The starting design was a 72-residue minibinder that laid two helices across the strands and adjoining loops of the ATP synthase epsilon chain from Buchnera aphidicola.

Target sequence: MNNNKVYSLNVVSFEKIIFNDFVKKIQVSGSEGELGIYPGHLQLLSLIKPGPLLILDDHDYQHVIYISGGIIEVQPTVVSILADTAIRGLDLDLNVVLDKKLKLENKISNVDCIDRNDVIQQLSCELAKLRVIEMFKNQYIKKNN

Starting design: MSDEERRERARKRAFLQQRRARALRMIAILGREAEEARRAGDAEDEARTRHSIYLYKIQLSLSERFLANLAQ

Computed backbone of the complex, before any changes:
């Protein structure tokens, strides 16, 4: 008897529904640490920091999505994520991310950097995008081999 | 409740209140645009606009539910 437990996941941004389906588990970067959410997880409300959202759907496909921030609510059978910016790994452009990362690193290394904390926050987002790109590439390579 | 827990709760509330306010504003704006498209007979534009309203209504409903849960 195949008895795979799932829960409903809704991931929405202001402009679209990013994901809405049943899933086996997710992993997301919560404000106080990494969160792994399995069926039956205790109720939780947590802010999300820049990082990957990993989704294992009910067909065992894994989705990798960049989240710039947001909030997650965990209920017994439904999990909802309100995302600020959400970009699928497929839609991220490595060259654009690397170019912006280099520009931000140059700003930080300049002793005259005026807005260092803002630059550090932007760099954190670009680093999170790179993690998502790497995870997506690793999944793509494994599936095509 | 510790001071850190109180500050985290306030950050969550502020985040949700901003999302709620944006959703309410956009629903009002897009509602007027959808009616204008309907009156002009532009069915494609009306459908696109009402889909956007639907998405903001989801944002509104979730934000309000999360705010209610946070208040408990």
């Amino acid at each position: 008897m195949n008895n795979n437990k799932v829960y409903s996941l809704n991931v929405v941004s202001f402009e679209k529904i990013i994901f809405n389906d049943f899933v086996k588990k997710i992993q997301v970067s919560g404000s106080e640490g990494e969160l792994g959410i399995y069926p039956g997880h205790l109720q939780l409300l947590s802010l999300i920091k820049p990082g990957p959202l990993l989704i294992l759907d009910d067909h065992d496909y894994q989705h990798v999505i960049y989240i710039s921030g947001g909030i997650i609510e965990v209920q017994p059978t439904v999990v909802s994520i309100l995302a600020d910016t959400a970009i699928r790994g497929l839609d991220l452009d490595l060259n654009v991310v690397l170019d912006k990362k280099l520009k931000l690193e140059n700003k930080i290394s300049n002793v005259d950097c005026i807005d260092r904390n803002d630059v550090i926050q932007q760099l954190s987002c670009e680093l999170a995008k790179l993690r998502v790109i790497e995870m997506f590439k690793n999944q793509y390579i494994k599936k095509n081999n | 409740m510790s001071d850190e827990e109180r500050r985290e709760r306030a950050r969550k509330r502020a985040f949700l209140q901003q999302r709620r306010a944006r959703a309410l504003r956009m629903i009002a704006i897009l509602g007027r645009e959808a009616e204008e498209a309907r009156r002009a007979g532009d069915a494609e534009d009306e459908a696109r606009t009402r889909h956007s309203i639907y998405l903001y209504k989801i944002q509104l409903s979730l934000s309000e539910r999360f705010l209610a849960n946070l208040a408990q």

All structures and binding effects described here are computed predictions, not experimental findings.

From binder helix 1, K12, F15 and L16 gathered around target I71, while R19 formed a salt bridge with target D84. From helix 2, L62, F66 and L70 covered a hydrophobic surface that included target L45 and L82, and R65 and N69 engaged target E73. Binder R22, Y56 and Q59 surrounded target F14. Each trial altered the best design so far, called the parent sequence.

Trial 1, F15A+R19F, gave a far poorer predicted binder, with no reliable placement on the target. In helix 1, F15 had covered target L47, G70, I71 and D84, and R19 had paired with D84 and hydrogen-bonded to the A83 backbone. Alanine is much smaller than the ring it replaced and phenylalanine cannot make a salt bridge, so either change could have been responsible.

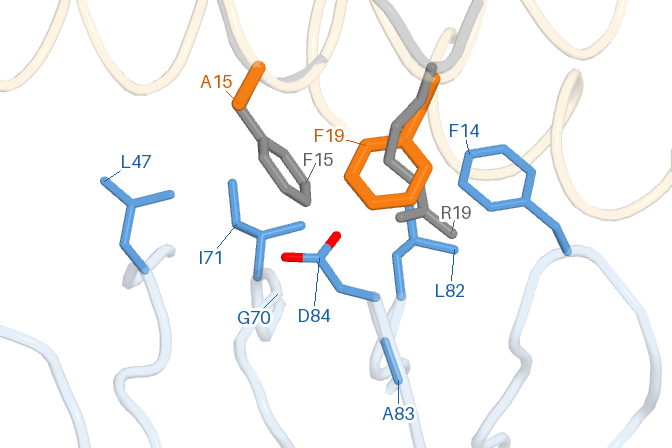
F15A+R19F laid onto the parent pose near target F14, I71 and D84, with old side chains gray, new ones orange and target residues blue. These views use one predicted model apiece and draw its polar contacts as dashes; the description keeps to bonds found in a majority of the models.

Trial 2, F15L alone, scored far below the parent sequence and also left the binding pose uncertain. Leucine is still hydrophobic, so the patch around target G70 and I71 probably needed the breadth of the ring. Glycine has no side chain, and a flat aromatic group can lie close against it.

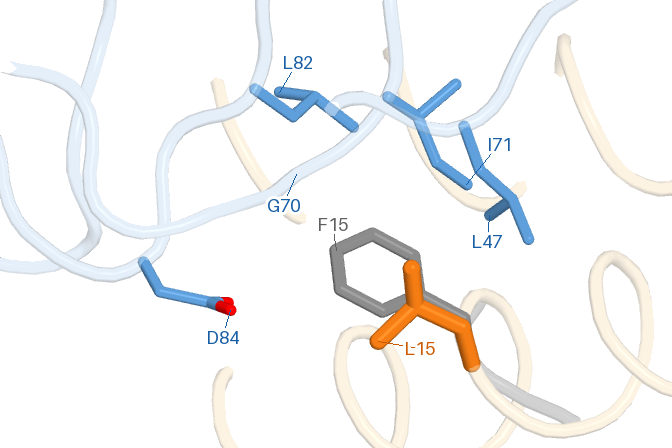
F15L beside target L47, G70, I71, L82 and D84.

In trial 3, K12R+R19Y+F66Y was a poorer predicted binder and sat differently on the target. Binder residue 12 moved from target L45, L47 and I71 to V12 and the stretch from F14 to I17. Y19 lay on target I71, S80 and L82 without the D84 salt bridge, while Y66 left target L45 and I71 for S13, F14 and L82. The helices had roughly traded sides, which could not be assigned to any one change.

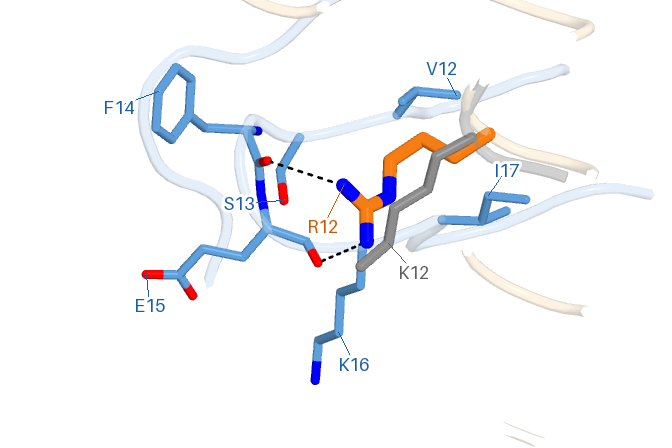
K12R near target V12, F14, E15, K16 and I17, with the old binder laid onto the new pose.

Trial 4, H51E, scored above the parent sequence and was carried forward. Neither histidine nor glutamate at this helix 2 position kept steady contact with the target, so the contacts did not explain the gain. An effect on overall charge or on the helix itself was possible.

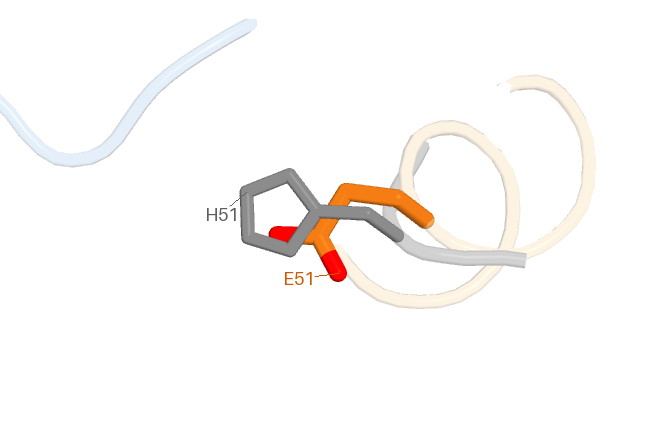
H51E, with no target residue close enough to be drawn.

Trial 5, L62F+R65V, produced a much poorer predicted binder whose position was unresolved. On helix 2, L62 had rested on target L82, and R65 had made a salt bridge with E73 and a hydrogen bond to S80. Valine can make neither bond, and the rigid ring at 62 may have crowded the strands.

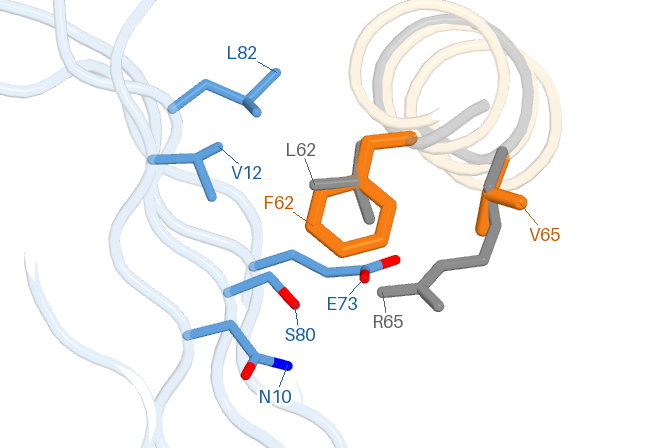
L62F+R65V laid onto the parent pose near target V12, E73, S80 and L82.

With R11E, trial 6 scored below the parent sequence. This helix 1 residue only grazed target L47 before and after the charge reversal, so the contacts offered no clear reason.

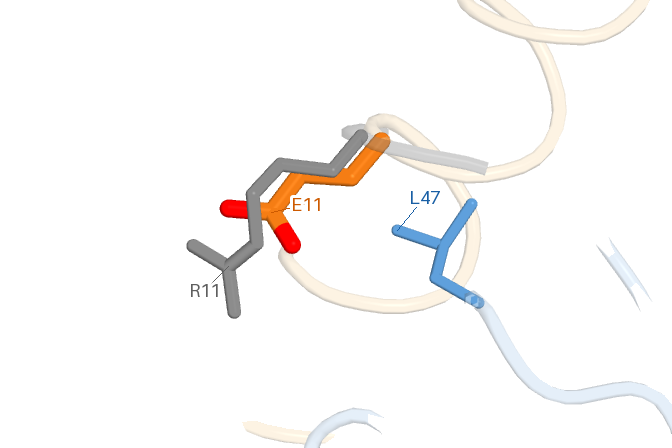
R11E beside target L47.

The trial 7 variant, R22V+Q59I+L62W, was a far poorer predicted binder and took another pose. R22 and Q59 had both lain against target F14, with Q59 also hydrogen-bonding to the S13 backbone. Afterward V22 only brushed target E73, I59 lay on I71 and E73, and W62 spread over G70, L82, A83 and D84. Losing the polar anchor at 59 or adding bulk at 62 may have favored the move.

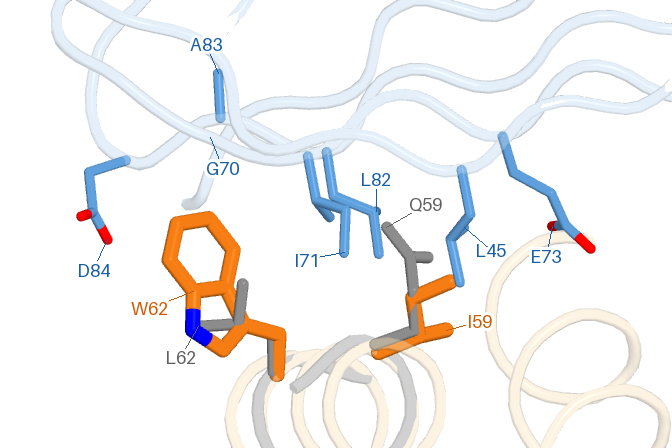
Q59I+L62W near target I71, E73, L82 and D84, with the old binder laid onto the new pose.

Trial 8, L16M+R22F+L70F, scored well below the parent sequence, and no dependable pose emerged. L16 had contacted target I71, R22 target F14, and L70 target L45. All the replacements were hydrophobic, like those partners, which suggested that matching hydrophobicity was not enough without a suitable shape.

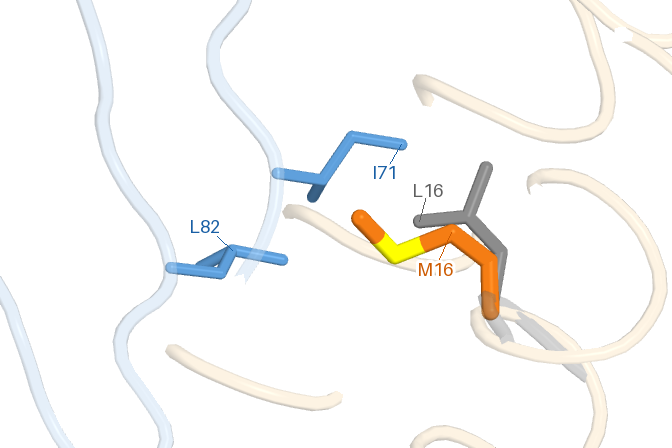
L16M laid onto the parent pose beside target I71 and L82.

In trial 9, K12M+R19K made a better predicted binder and became the parent sequence. M12 gave up the lysine's hydrogen bond to the target L45 backbone but lay against L45, S46, L47 and I71, a largely nonpolar patch that plausibly suited an uncharged, flexible chain. K19 no longer touched target F14 but kept the D84 salt bridge and the A83 backbone bond.

Elsewhere, binder E8 gained a hydrogen bond to the target L47 backbone and no longer sat near the like charge of target E32. Binder R11 settled against L47 as F15 left it, and Q59 lost its bond to target S13. Neither change was tried alone, so the credit belonged to the pair.

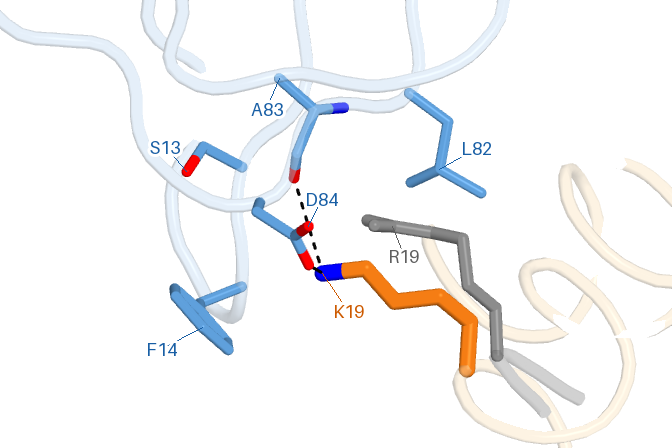
R19K near target F14, L82, A83 and D84.

Trial 10, E8L+F15L+R22Y, scored far below the new parent sequence and had no well-defined pose. Leucine could not supply the hydrogen bonds from E8 to target S31 and L47. The variant also replaced the F15 ring over target G70 and I71 and the arginine against target F14. F15L had been very costly alone in trial 2 and may have been enough here.

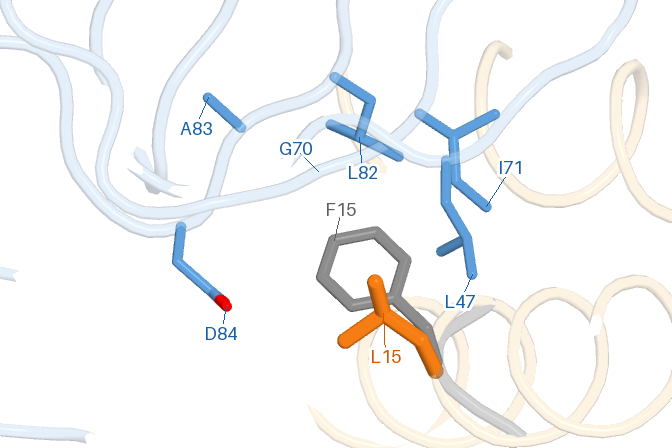
F15L laid onto the parent pose near target G70, I71, L82 and D84.

Trial 11, K19R+Q59M+S61D, yielded a much poorer predicted binder in a different pose. Residue 19 left target D84 to bond with E73 and Q75, residue 59 moved from target F14 to I71, and residue 61 had no steady contact in either form. Arginine at 19 had fitted the starting pose, so the other changes were likelier causes of the rearrangement, though neither was isolated.

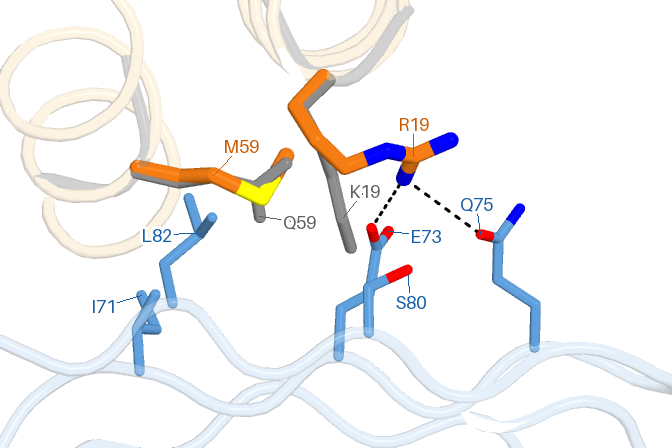
K19R+Q59M near target I71, E73 and Q75, with the old binder laid onto the new pose.

In trial 12, K19G+Y56W+Q59F scored far below the parent sequence and could not be placed with confidence. Glycine removed the side chain that paired with target D84, and it also tends to weaken helices. Y56 and Q59 had lain against target E15 and F14, respectively, a loop where larger rings may not have fitted.

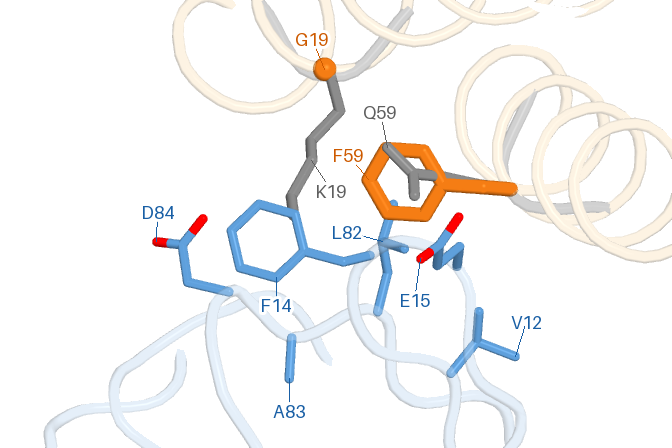
K19G+Q59F laid onto the parent pose near target F14, E15, L82 and D84.

Trial 13, L16I+L55M, was a poorer predicted binder. Residue 16 still touched target I71, and residue 55 still touched target E15 and I17, so the contacts did not account for the loss. Isoleucine branches close to the backbone and suits a helix less well than leucine, which may have contributed.

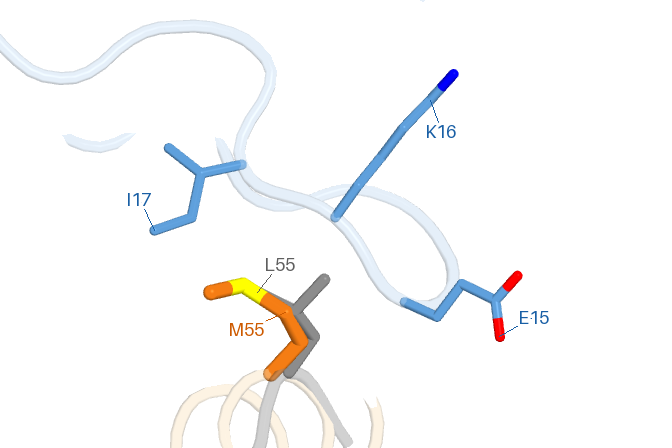
L55M beside target E15, K16 and I17.

The trial 14 changes, R11E+L62M+S63A, scored above the parent sequence and were kept. L62 had by then been touching only target V12, whereas M62 reached V12, S80 and L82, perhaps because its unbranched chain could follow the strand surface. Residue 11 stayed on target L47, residue 63 still only skimmed target L82, and binder Q59 gained a hydrogen bond to the target F14 backbone. R11E alone had scored below an earlier parent, so its presence here did not show that it helped.

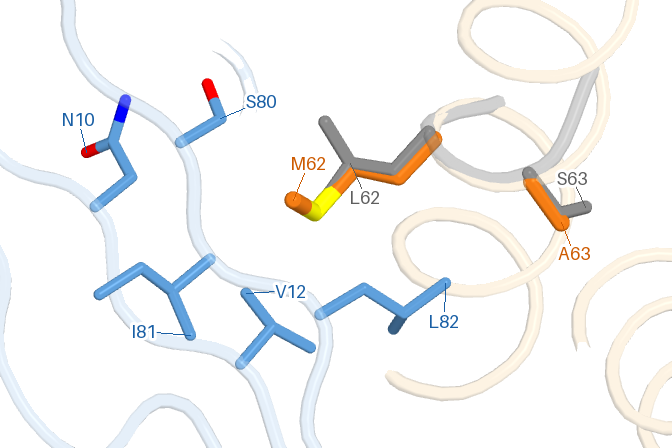
L62M+S63A near target V12, S80, I81 and L82.

Trial 15, L30N+E33L+I58V, gave a better predicted binder and was carried forward. Residues 30 and 33 in helix 1 had no steady target contact before or after. In helix 2, I58 had just reached target V12 and I17, while the smaller V58 rested on V12. Binder Q59 regained its bond to the target S13 backbone and M62 added target I81, while L55 traded target I17 for K16 and Y56 left target E15. Helix 2 may have seated more closely, although no single change could be credited.

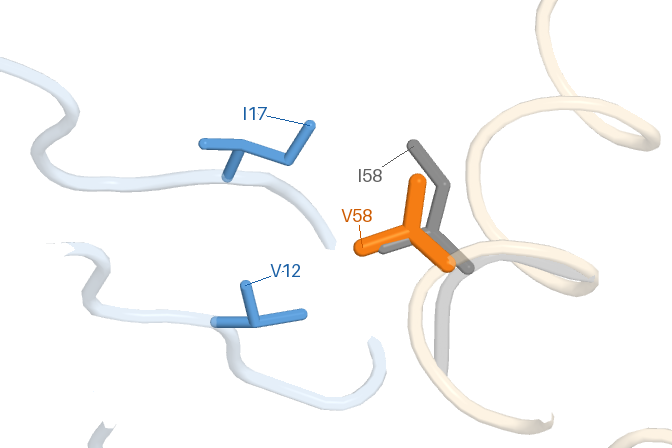
I58V beside target V12 and I17.

With L55I+N69K, trial 16 scored far below the parent sequence, and the pose shifted. L55 had contacted target E15 and K16, while N69 had touched target L45 and hydrogen-bonded to E73. Neither replacement held a steady contact, even though lysine could in principle pair with E73. Binder V58 also left target V12, and E8 and Q59 lost their backbone bonds to target L47 and F14. The changes lay toward opposite ends of the helix 2 contact surface and may have unsettled the whole face.

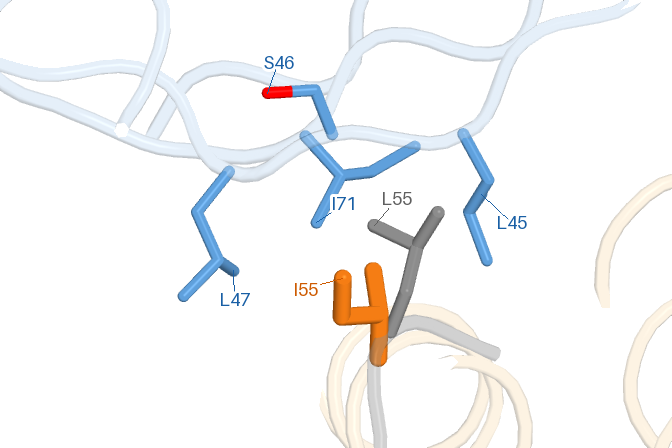
L55I with target L45, S46, L47 and I71, the old binder laid onto the new pose.

Trial 17, R22H+R65V, was a far poorer predicted binder. H22 did not maintain the arginine's contact with target F14, and V65 only grazed target E73, without the salt bridge or the S80 hydrogen bond. Binder L55 regained target I17, but Q59 lost its bond to target F14, M62 left I81, and N69 left L45. Both replacements probably lacked the reach of arginine.

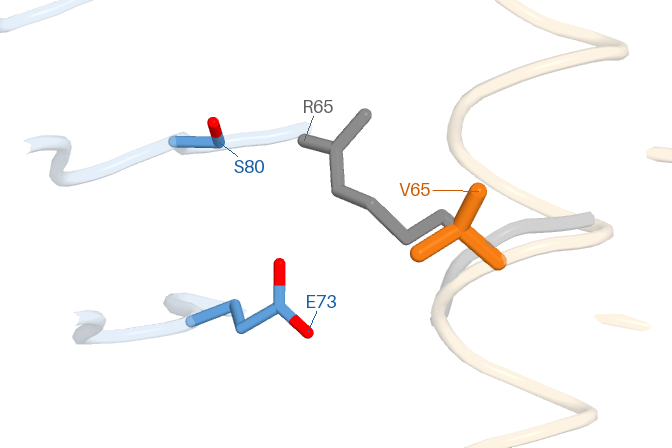
R65V beside target E73 and S80.

The best design overall came from trial 15. It carried R11E+K12M+R19K+L30N+E33L+H51E+I58V+L62M+S63A and was a far better predicted binder than the start, with a confidently modelled interface.

Final design: MSDEERRERAEMRAFLQQKRARALRMIAINGRLAEEARRAGDAEDEARTRESIYLYKVQLSMAERFLANLAQ

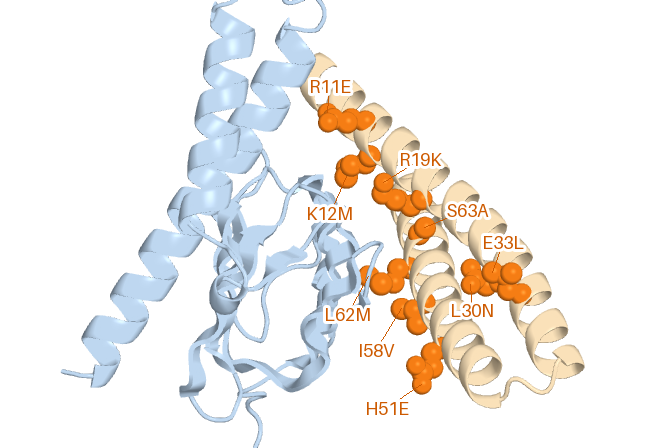
The whole final complex, with the target pale blue, the binder pale orange and side chains that differ from the start as orange spheres.

The predictions favored a hydrophobic center over target V12, L45, L47, I71 and L82. The clearest requirement was phenylalanine at binder position 15, over target G70 and I71, where even leucine was very costly. Around it, the best design placed flexible methionines at binder positions 12 and 62, a small valine at 58, phenylalanine at 66 and leucines at 16, 55 and 70.

At the edges, the predictions favored polar side chains with specific partners: a positive charge at binder position 19 for target D84, R65 and N69 for target E73, E8 for target S31 and the L47 backbone, and Q59 for the target S13 and F14 backbone. The long side chain of binder R22 lay against target F14. Variants that put hydrophobic residues at these polar positions, or aromatic rings at 62, were consistently poorer predicted binders. Those changes always came in combination, so they are ones to avoid on shared rather than individual evidence.